Scientist: The target is the damage-inducible protein DinB from the Bacteroidota/Chlorobiota group: MVLVLREAWDRSNQVTIKLLEEIPEHYLSVKPSYGGRSVGAQFSHINNVRVQWLNAIDPVRYTGLILLQKDDHTYKSKIAEALRISSDRTGDLIDQSIRTDMKVKGFKNGINSFLFYLVSHDSHHRGQVITTLKSAKLNLDNKFLFDLWNSY

The starting antibody Fv, numbered sequentially along each chain, is: VH: QVHLVQSGAEVKKPGASVKVSCKASGYTSSTEILHWVRQAPGQRLEWMGWILLRADFTRYSQKFQDRVTITRDTSASTAYMELSSLRSEDTAVYYCALPFYSSSGTLKSIWGQGTMVTVSS VL: DIVMTQSPDSLAVSLGERATINCKSSQNDLEFEFIKILVAWYQQKPGQPPKLLFYWDSTRSSGVPDRFSGSGSGTDFTLTISSLQAEDVAVYYCHQVFNDPWTFGGGTKVEIK

Here is the predicted structure of the unmutated complex.
Amino acid sequence: MVLVLREAWDRSNQVTIKLLEEIPEHYLSVKPSYGGRSVGAQFSHINNVRVQWLNAIDPVRYTGLILLQKDDHTYKSKIAEALRISSDRTGDLIDQSIRTDMKVKGFKNGINSFLFYLVSHDSHHRGQVITTLKSAKLNLDNKFLFDLWNSY
Amino acid sequence: QVHLVQSGAEVKKPGASVKVSCKASGYTSSTEILHWVRQAPGQRLEWMGWILLRADFTRYSQKFQDRVTITRDTSASTAYMELSSLRSEDTAVYYCALPFYSSSGTLKSIWGQGTMVTVSS
Amino acid sequence: DIVMTQSPDSLAVSLGERATINCKSSQNDLEFEFIKILVAWYQQKPGQPPKLLFYWDSTRSSGVPDRFSGSGSGTDFTLTISSLQAEDVAVYYCHQVFNDPWTFGGGTKVEIK
């Protein structure tokens, strides 16, 4: 059970990382026509939500997390490093919650509810990235987008 | 155990640069963030910036961003802080600090011994 | 930036009596109200680097005597030394580590009365 949950989380983060890596770095500044977060800011928001929740759950245990700031949003390598770190620490929380206590601060139904929340949040913002690029006529390869789901 | 050992005291003239080293002895993870903090005589501790030890990802205090460069040499387990265009106000003890999460789940905060930098005419 | 305001600046306490040090953080426009500012307490003796005593509201670093305790609520944090000993003469700093930049209180010098 622990191995399956940790592996599923890791694969969900792989989807996010693969999408980020496919996007040319100069596209990270692209915004929706209506305004709002740029492509890079969307990935940074994915990371920062993970960081803020990990801090709320156990601020002492999950040190070394990086909150991405506005100046980081156009640097693919910085965003990717932060996402890898926040993903690894989320995985550590999965492992700890299964071994010690199924409850997660702020989530009544424990680790499963927290993971569904994070996966849903990541997916929501990945969708906004793809929509932003399409609206700007900066389409990613359709085969790549289909194959992204093969990470699972 | 992990120890941070810094380079020795320095005396500098205004306008010069100083490069302080911080060597980790003992085991450390390459995923840790190393911070630089200074303390002028009689003043509070003041954060200067950090570096992610496994990558060239740095962040600088807005106050110092024009004059500070933080680097690392992972093969020597050493980080460096260079402060340029020194002024008398830069006279301080400079510390490196490494907060990390132990395997037992306890937060550790390891500080170097400090490097006194004196800037005088 | 989160500003840490520490009081008093200095404190003289008789041996064996209680010393209380206060620290207040400015509010931060964090997206989630449930996010707590992580506060650490450091002891610094002359010519030495800061030594971690305490982090969050009750977690004590290894080897720190039981007379050191902390509490916190919202933006207000307290370090208490229940029975001051001679070796507790030092400057004490509160420190927030959650968000960049790291910020420190101005320090409280604790002396024997």

Colleague: The structures and the binding verdicts drawn from them are all computed, not measured.

Scientist: With H: and L: marking the antibody's heavy and light chains, and target residues left unprefixed, what does H:T31→S + H:R54→K + H:A55→Y do?

Colleague: It is predicted to be strongly deleterious, so the starting design remains the baseline. Originally, H:R54 forms a salt bridge with E81, while H:A55 grazes E81 and H:T31 grazes R89. The variant has no reliable pose. A tyrosine might crowd that target helix, but the swaps can't be judged separately.

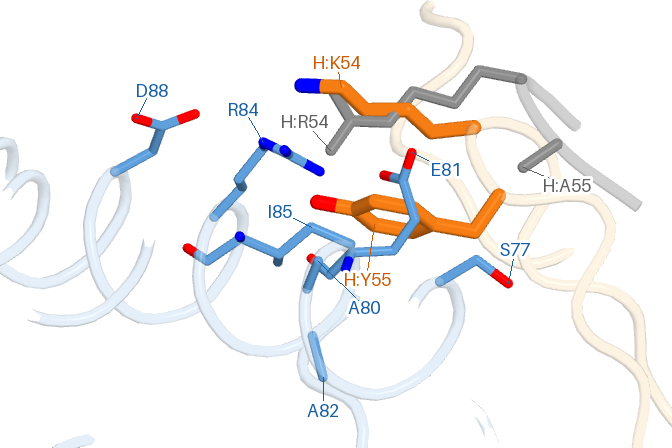
H:R54→K and H:A55→Y are overlaid on the earlier pose near E81, R84 and I85, with old side chains gray, new ones orange and target residues blue. Throughout, dashed lines are the polar contacts of just the one model drawn; the text goes by what most predictions agree on, which may be fewer bonds.

Scientist: What about L:N99→Y, in CDR-L3?

Colleague: That swap is predicted to be beneficial and becomes the baseline. The asparagine only brushes L67 in the target's loop, whereas tyrosine packs against it. An aromatic ring plausibly covers the leucine better than a small polar amide does. Contacts also change elsewhere: L:F34 gains Q52, for instance, while H:Y101 loses its packing on V60 and R61.

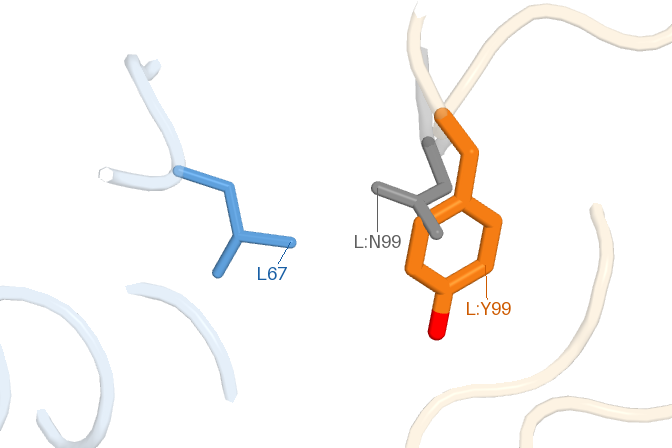
L:N99→Y is shown beside the target's L67.

Scientist: How does H:R54→K + H:S104→L + L:F34→K fare?

Colleague: The prediction is that it's very harmful, and the baseline stays. The E81 salt bridge disappears, and H:L104 finds no lasting contact where serine grazed R61. In CDR-L1, L:F34 lay against Q52 and W53, but lysine hardly reaches Q52. Trading a ring for a charge beside tryptophan may be costly, though any of these swaps could contribute.

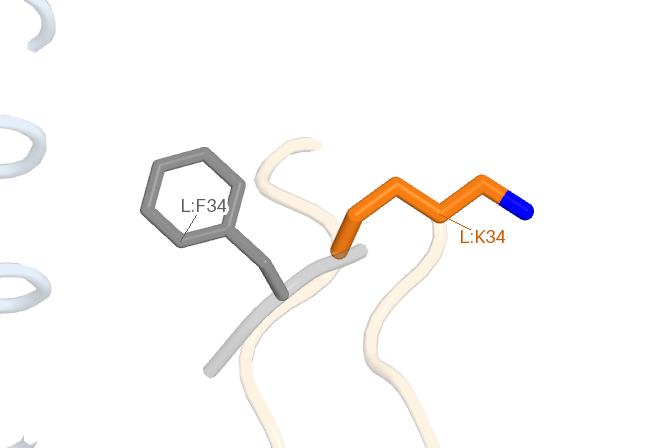
L:F34→K is shown with the old binder overlaid on the new pose and no target residue close enough to draw.

Scientist: And L:P101→L, in CDR-L3?

Colleague: This one is predicted to be helpful, so it is carried forward. Proline has no stable contact, and leucine only skims Q69, which hardly explains the gain. The pose shifts, bringing L:F34 onto A56 and L:L38 onto P59 and T63, while some other contacts go. Removing proline's backbone constraint may let the antibody settle differently.

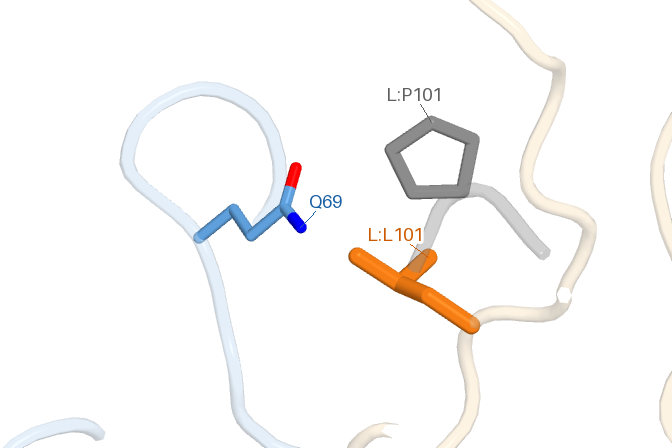
L:P101→L is shown near Q69, with the old binder overlaid on the new pose.

Scientist: What happens with H:T58→W + H:S104→Y + L:V97→Q?

Colleague: The variant is predicted to be deleterious and is set aside. Old and new residues alike make only glancing contact: H:58 with K78, H:104 with R61, and L:97 with T63 and G64. Meanwhile, L:L38 leaves T63, and L:Y99 loses a backbone hydrogen bond with G64. The added bulk seems to disturb the fit along the loop without adding packing.

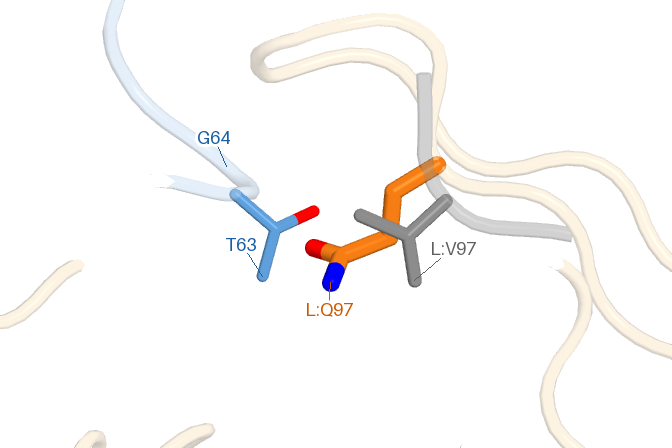
L:V97→Q is shown beside T63 and G64.

Scientist: What does H:F57→Y do in CDR-H2?

Colleague: It is predicted to be severely harmful, so phenylalanine stays in the baseline. That ring nestles against I66, L68, D72 and K78, where the target's loop meets helical residues. With tyrosine, no trustworthy pose emerges. Perhaps the hydroxyl at the ring's tip lacks room or a hydrogen-bond partner, but there are no new contacts to check that against.

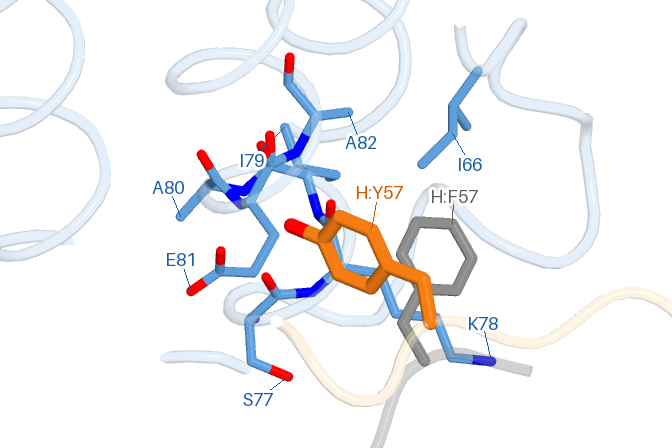
H:F57→Y is overlaid on the earlier pose near I66, K78, E81 and A82.

Scientist: How about H:T31→Y + H:I33→L + H:F57→W?

Colleague: Together they are predicted to be beneficial, and all join the baseline. In CDR-H1, threonine had no persistent contact, but H:Y31 lies against I85, D88 and R89 and hydrogen-bonds to D88. H:L33 packs on I66 as isoleucine did. H:W57 keeps I66, L68 and K78, and trades D72 for E81 and A82. H:Y101 also regains V60 and R61. Broader aromatic coverage of the helix may help, though this variant can't apportion the credit. It does suggest that size alone wasn't tyrosine's problem at H:57.

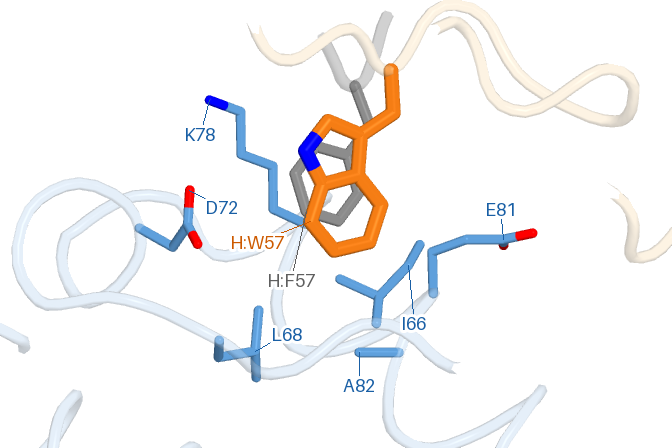
H:F57→W is shown among I66, L68, D72, K78, E81 and A82.

Scientist: And H:E32→D, in the same CDR as H:Y31?

Colleague: That is predicted to be neutral, and the baseline keeps glutamate. Neither acid engages the target consistently, so shortening the side chain while preserving its charge probably alters little.

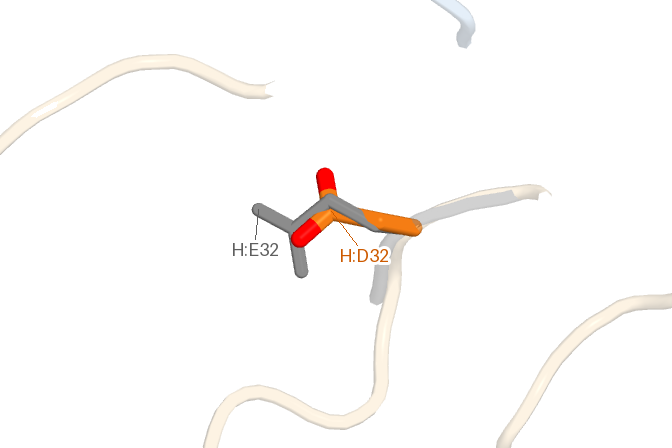
H:E32→D is shown with no target residue close enough to draw.

Scientist: What comes of H:Y31→D + H:Y101→D + L:D100→T?

Colleague: A strongly deleterious effect is predicted, so none is kept. H:D31 gains a salt bridge with R84, but gives up the tyrosine's packing and puts a negative charge near D88. In CDR-H3, H:D101 loses V60 and R61. L:D100 hydrogen-bonded to the backbone of L65 and L67, whereas threonine retains only the packing on I66. The new salt bridge apparently can't offset these combined losses.

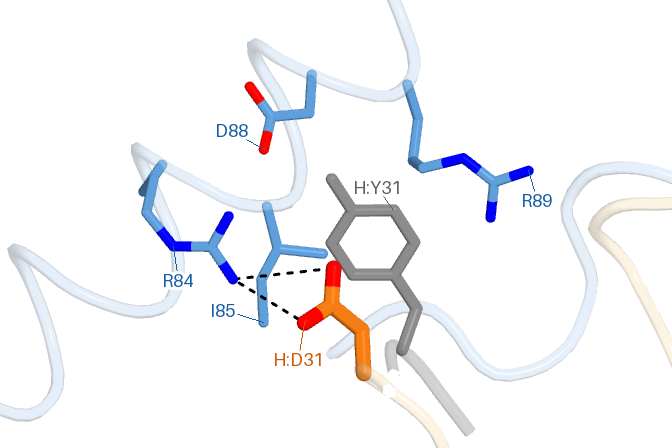
H:Y31→D is shown near R84, I85, D88 and R89.

Scientist: What about H:Y101→F by itself?

Colleague: The swap is predicted to be harmless, though no gain, so tyrosine stays. Phenylalanine still rests on V60 and R61 but lacks the hydrogen bond to R61. That suggests the hydroxyl is dispensable here while the ring keeps its packing.

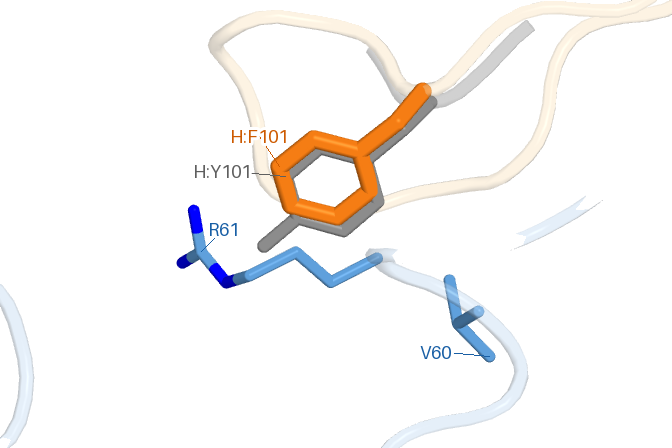
H:Y101→F is shown beside V60 and R61.

Scientist: How does L:L101→V compare?

Colleague: It is predicted to be neutral, leaving leucine in the baseline. Both side chains just brush Q69. This fits the idea that the earlier gain came from replacing proline more than from a particular leucine contact.

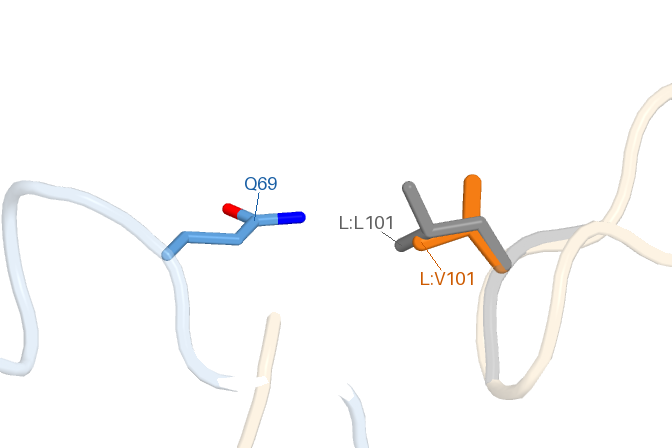
L:L101→V is shown near Q69.

Scientist: And L:F32→P, in CDR-L1?

Colleague: Little change is expected: it is predicted to be harmless but isn't adopted. Phenylalanine packs against Q52, proline makes no lasting contact, and neighboring L:F34 loses A56. Those contacts appear to be expendable.

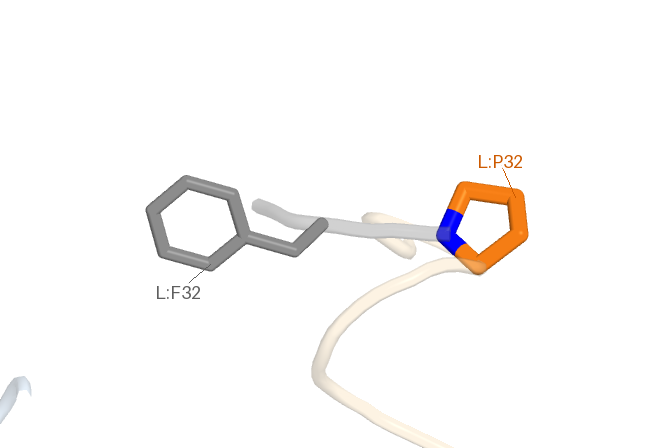
L:F32→P is shown with the old binder overlaid on the new pose and no target residue close enough to draw.

Scientist: What does H:R54→K + L:F34→V + L:L101→F give?

Colleague: This combination is predicted to be harmful, and the baseline holds. Lysine preserves the E81 salt bridge this time, and L:F101 packs on Q69, which leucine only grazed. But L:V34 loses the ring's contacts with Q52, W53 and A56, and L:W56 loses its hydrogen bond to the P59 backbone. Shrinking L:34 is a plausible cause, although no variant tests it alone.

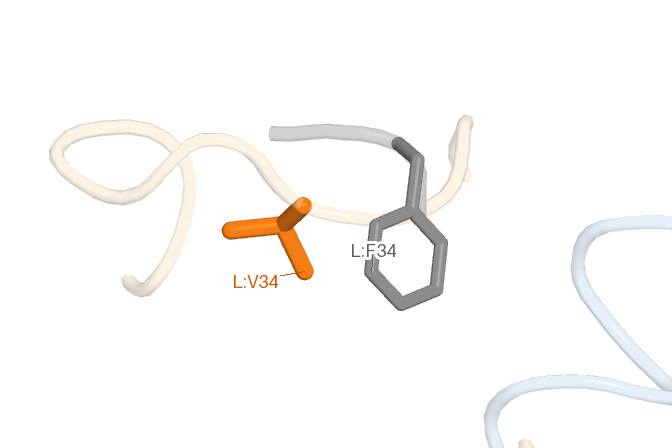
L:F34→V is shown with the old binder overlaid on the new pose and no target residue close enough to draw.

Scientist: What about H:Y31→L alone?

Colleague: On its own it is predicted to be deleterious, so tyrosine is retained. Leucine only skims I85, losing the packing on D88 and R89 and the hydrogen bond to D88. Some contacts rearrange elsewhere too. Hydrophobicity alone seems insufficient on this partly charged helix, where tyrosine offers both a broad ring and a hydrogen-bond donor.

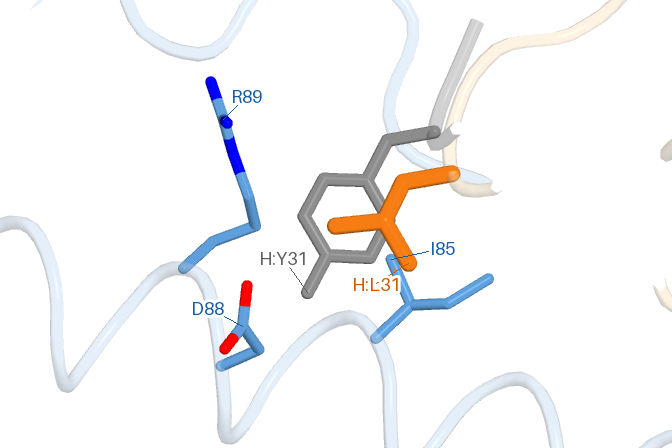
H:Y31→L is shown near I85, D88 and R89.

Scientist: And H:W57→A + H:Y101→F + L:Y55→I?

Colleague: Those swaps are predicted to be harmful together and are dropped. Alanine merely grazes K78, vacating the patch that tryptophan covered from I66 to A82. H:F101 now loses V60 and R61, and the framework residue L:55 goes from packing on V60 to brushing it. H:Y31 also loses its hydrogen bond to D88. Since H:Y101→F alone was neutral, the smaller side chains are the likelier causes, separately or together.

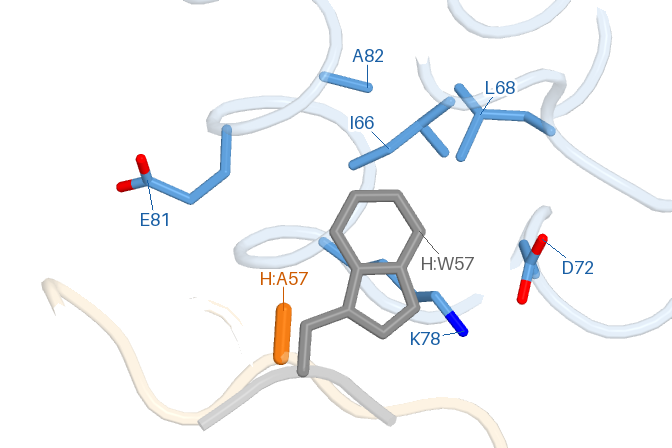
H:W57→A is shown among I66, L68, D72, K78, E81 and A82.

Scientist: Which design comes out best overall?

Colleague: The one carrying H:T31→Y + H:I33→L + H:F57→W + L:N99→Y + L:P101→L. It has a confidently modelled interface and is predicted to bind far better than the start.

Its sequence is: VH: QVHLVQSGAEVKKPGASVKVSCKASGYTSSYELLHWVRQAPGQRLEWMGWILLRADWTRYSQKFQDRVTITRDTSASTAYMELSSLRSEDTAVYYCALPFYSSSGTLKSIWGQGTMVTVSS VL: DIVMTQSPDSLAVSLGERATINCKSSQNDLEFEFIKILVAWYQQKPGQPPKLLFYWDSTRSSGVPDRFSGSGSGTDFTLTISSLQAEDVAVYYCHQVFYDLWTFGGGTKVEIK

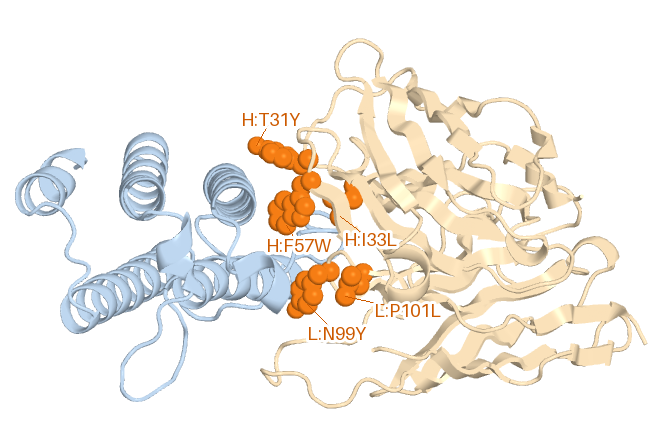
The whole final complex shows the target in pale blue, the antibody in pale orange and side chains that differ from the start as orange spheres.

Scientist: So what does this target want from a binder?

Colleague: The predictions favor aromatic packing across its P59–Q69 loop and the flanking helices. Tyrosine suits H:31, against I85, D88 and R89, and L:99, against L67 and the helix around Q52. H:57 takes tryptophan or phenylalanine over I66, L68 and K78, and H:101 takes tyrosine or phenylalanine over V60 and R61. At L:101, leucine or valine is preferred to proline.

With less direct evidence, they favor keeping L:F34 on Q52 and W53, H:L33 and H:W50 on I66, and L:D100 and L:W56 hydrogen-bonded to the loop's backbone. The salt bridges from H:R54 to E81 and from H:R59 to D72 complete the modelled interface, while H:32 and L:32 tolerate the swaps tried.

They argue against tyrosine at H:57 and leucine at H:31. Judging only from combined swaps, they also disfavor an acid beside D88, small or charged replacements for the rings at L:34, H:57 and H:101, and extra bulk that adds no packing.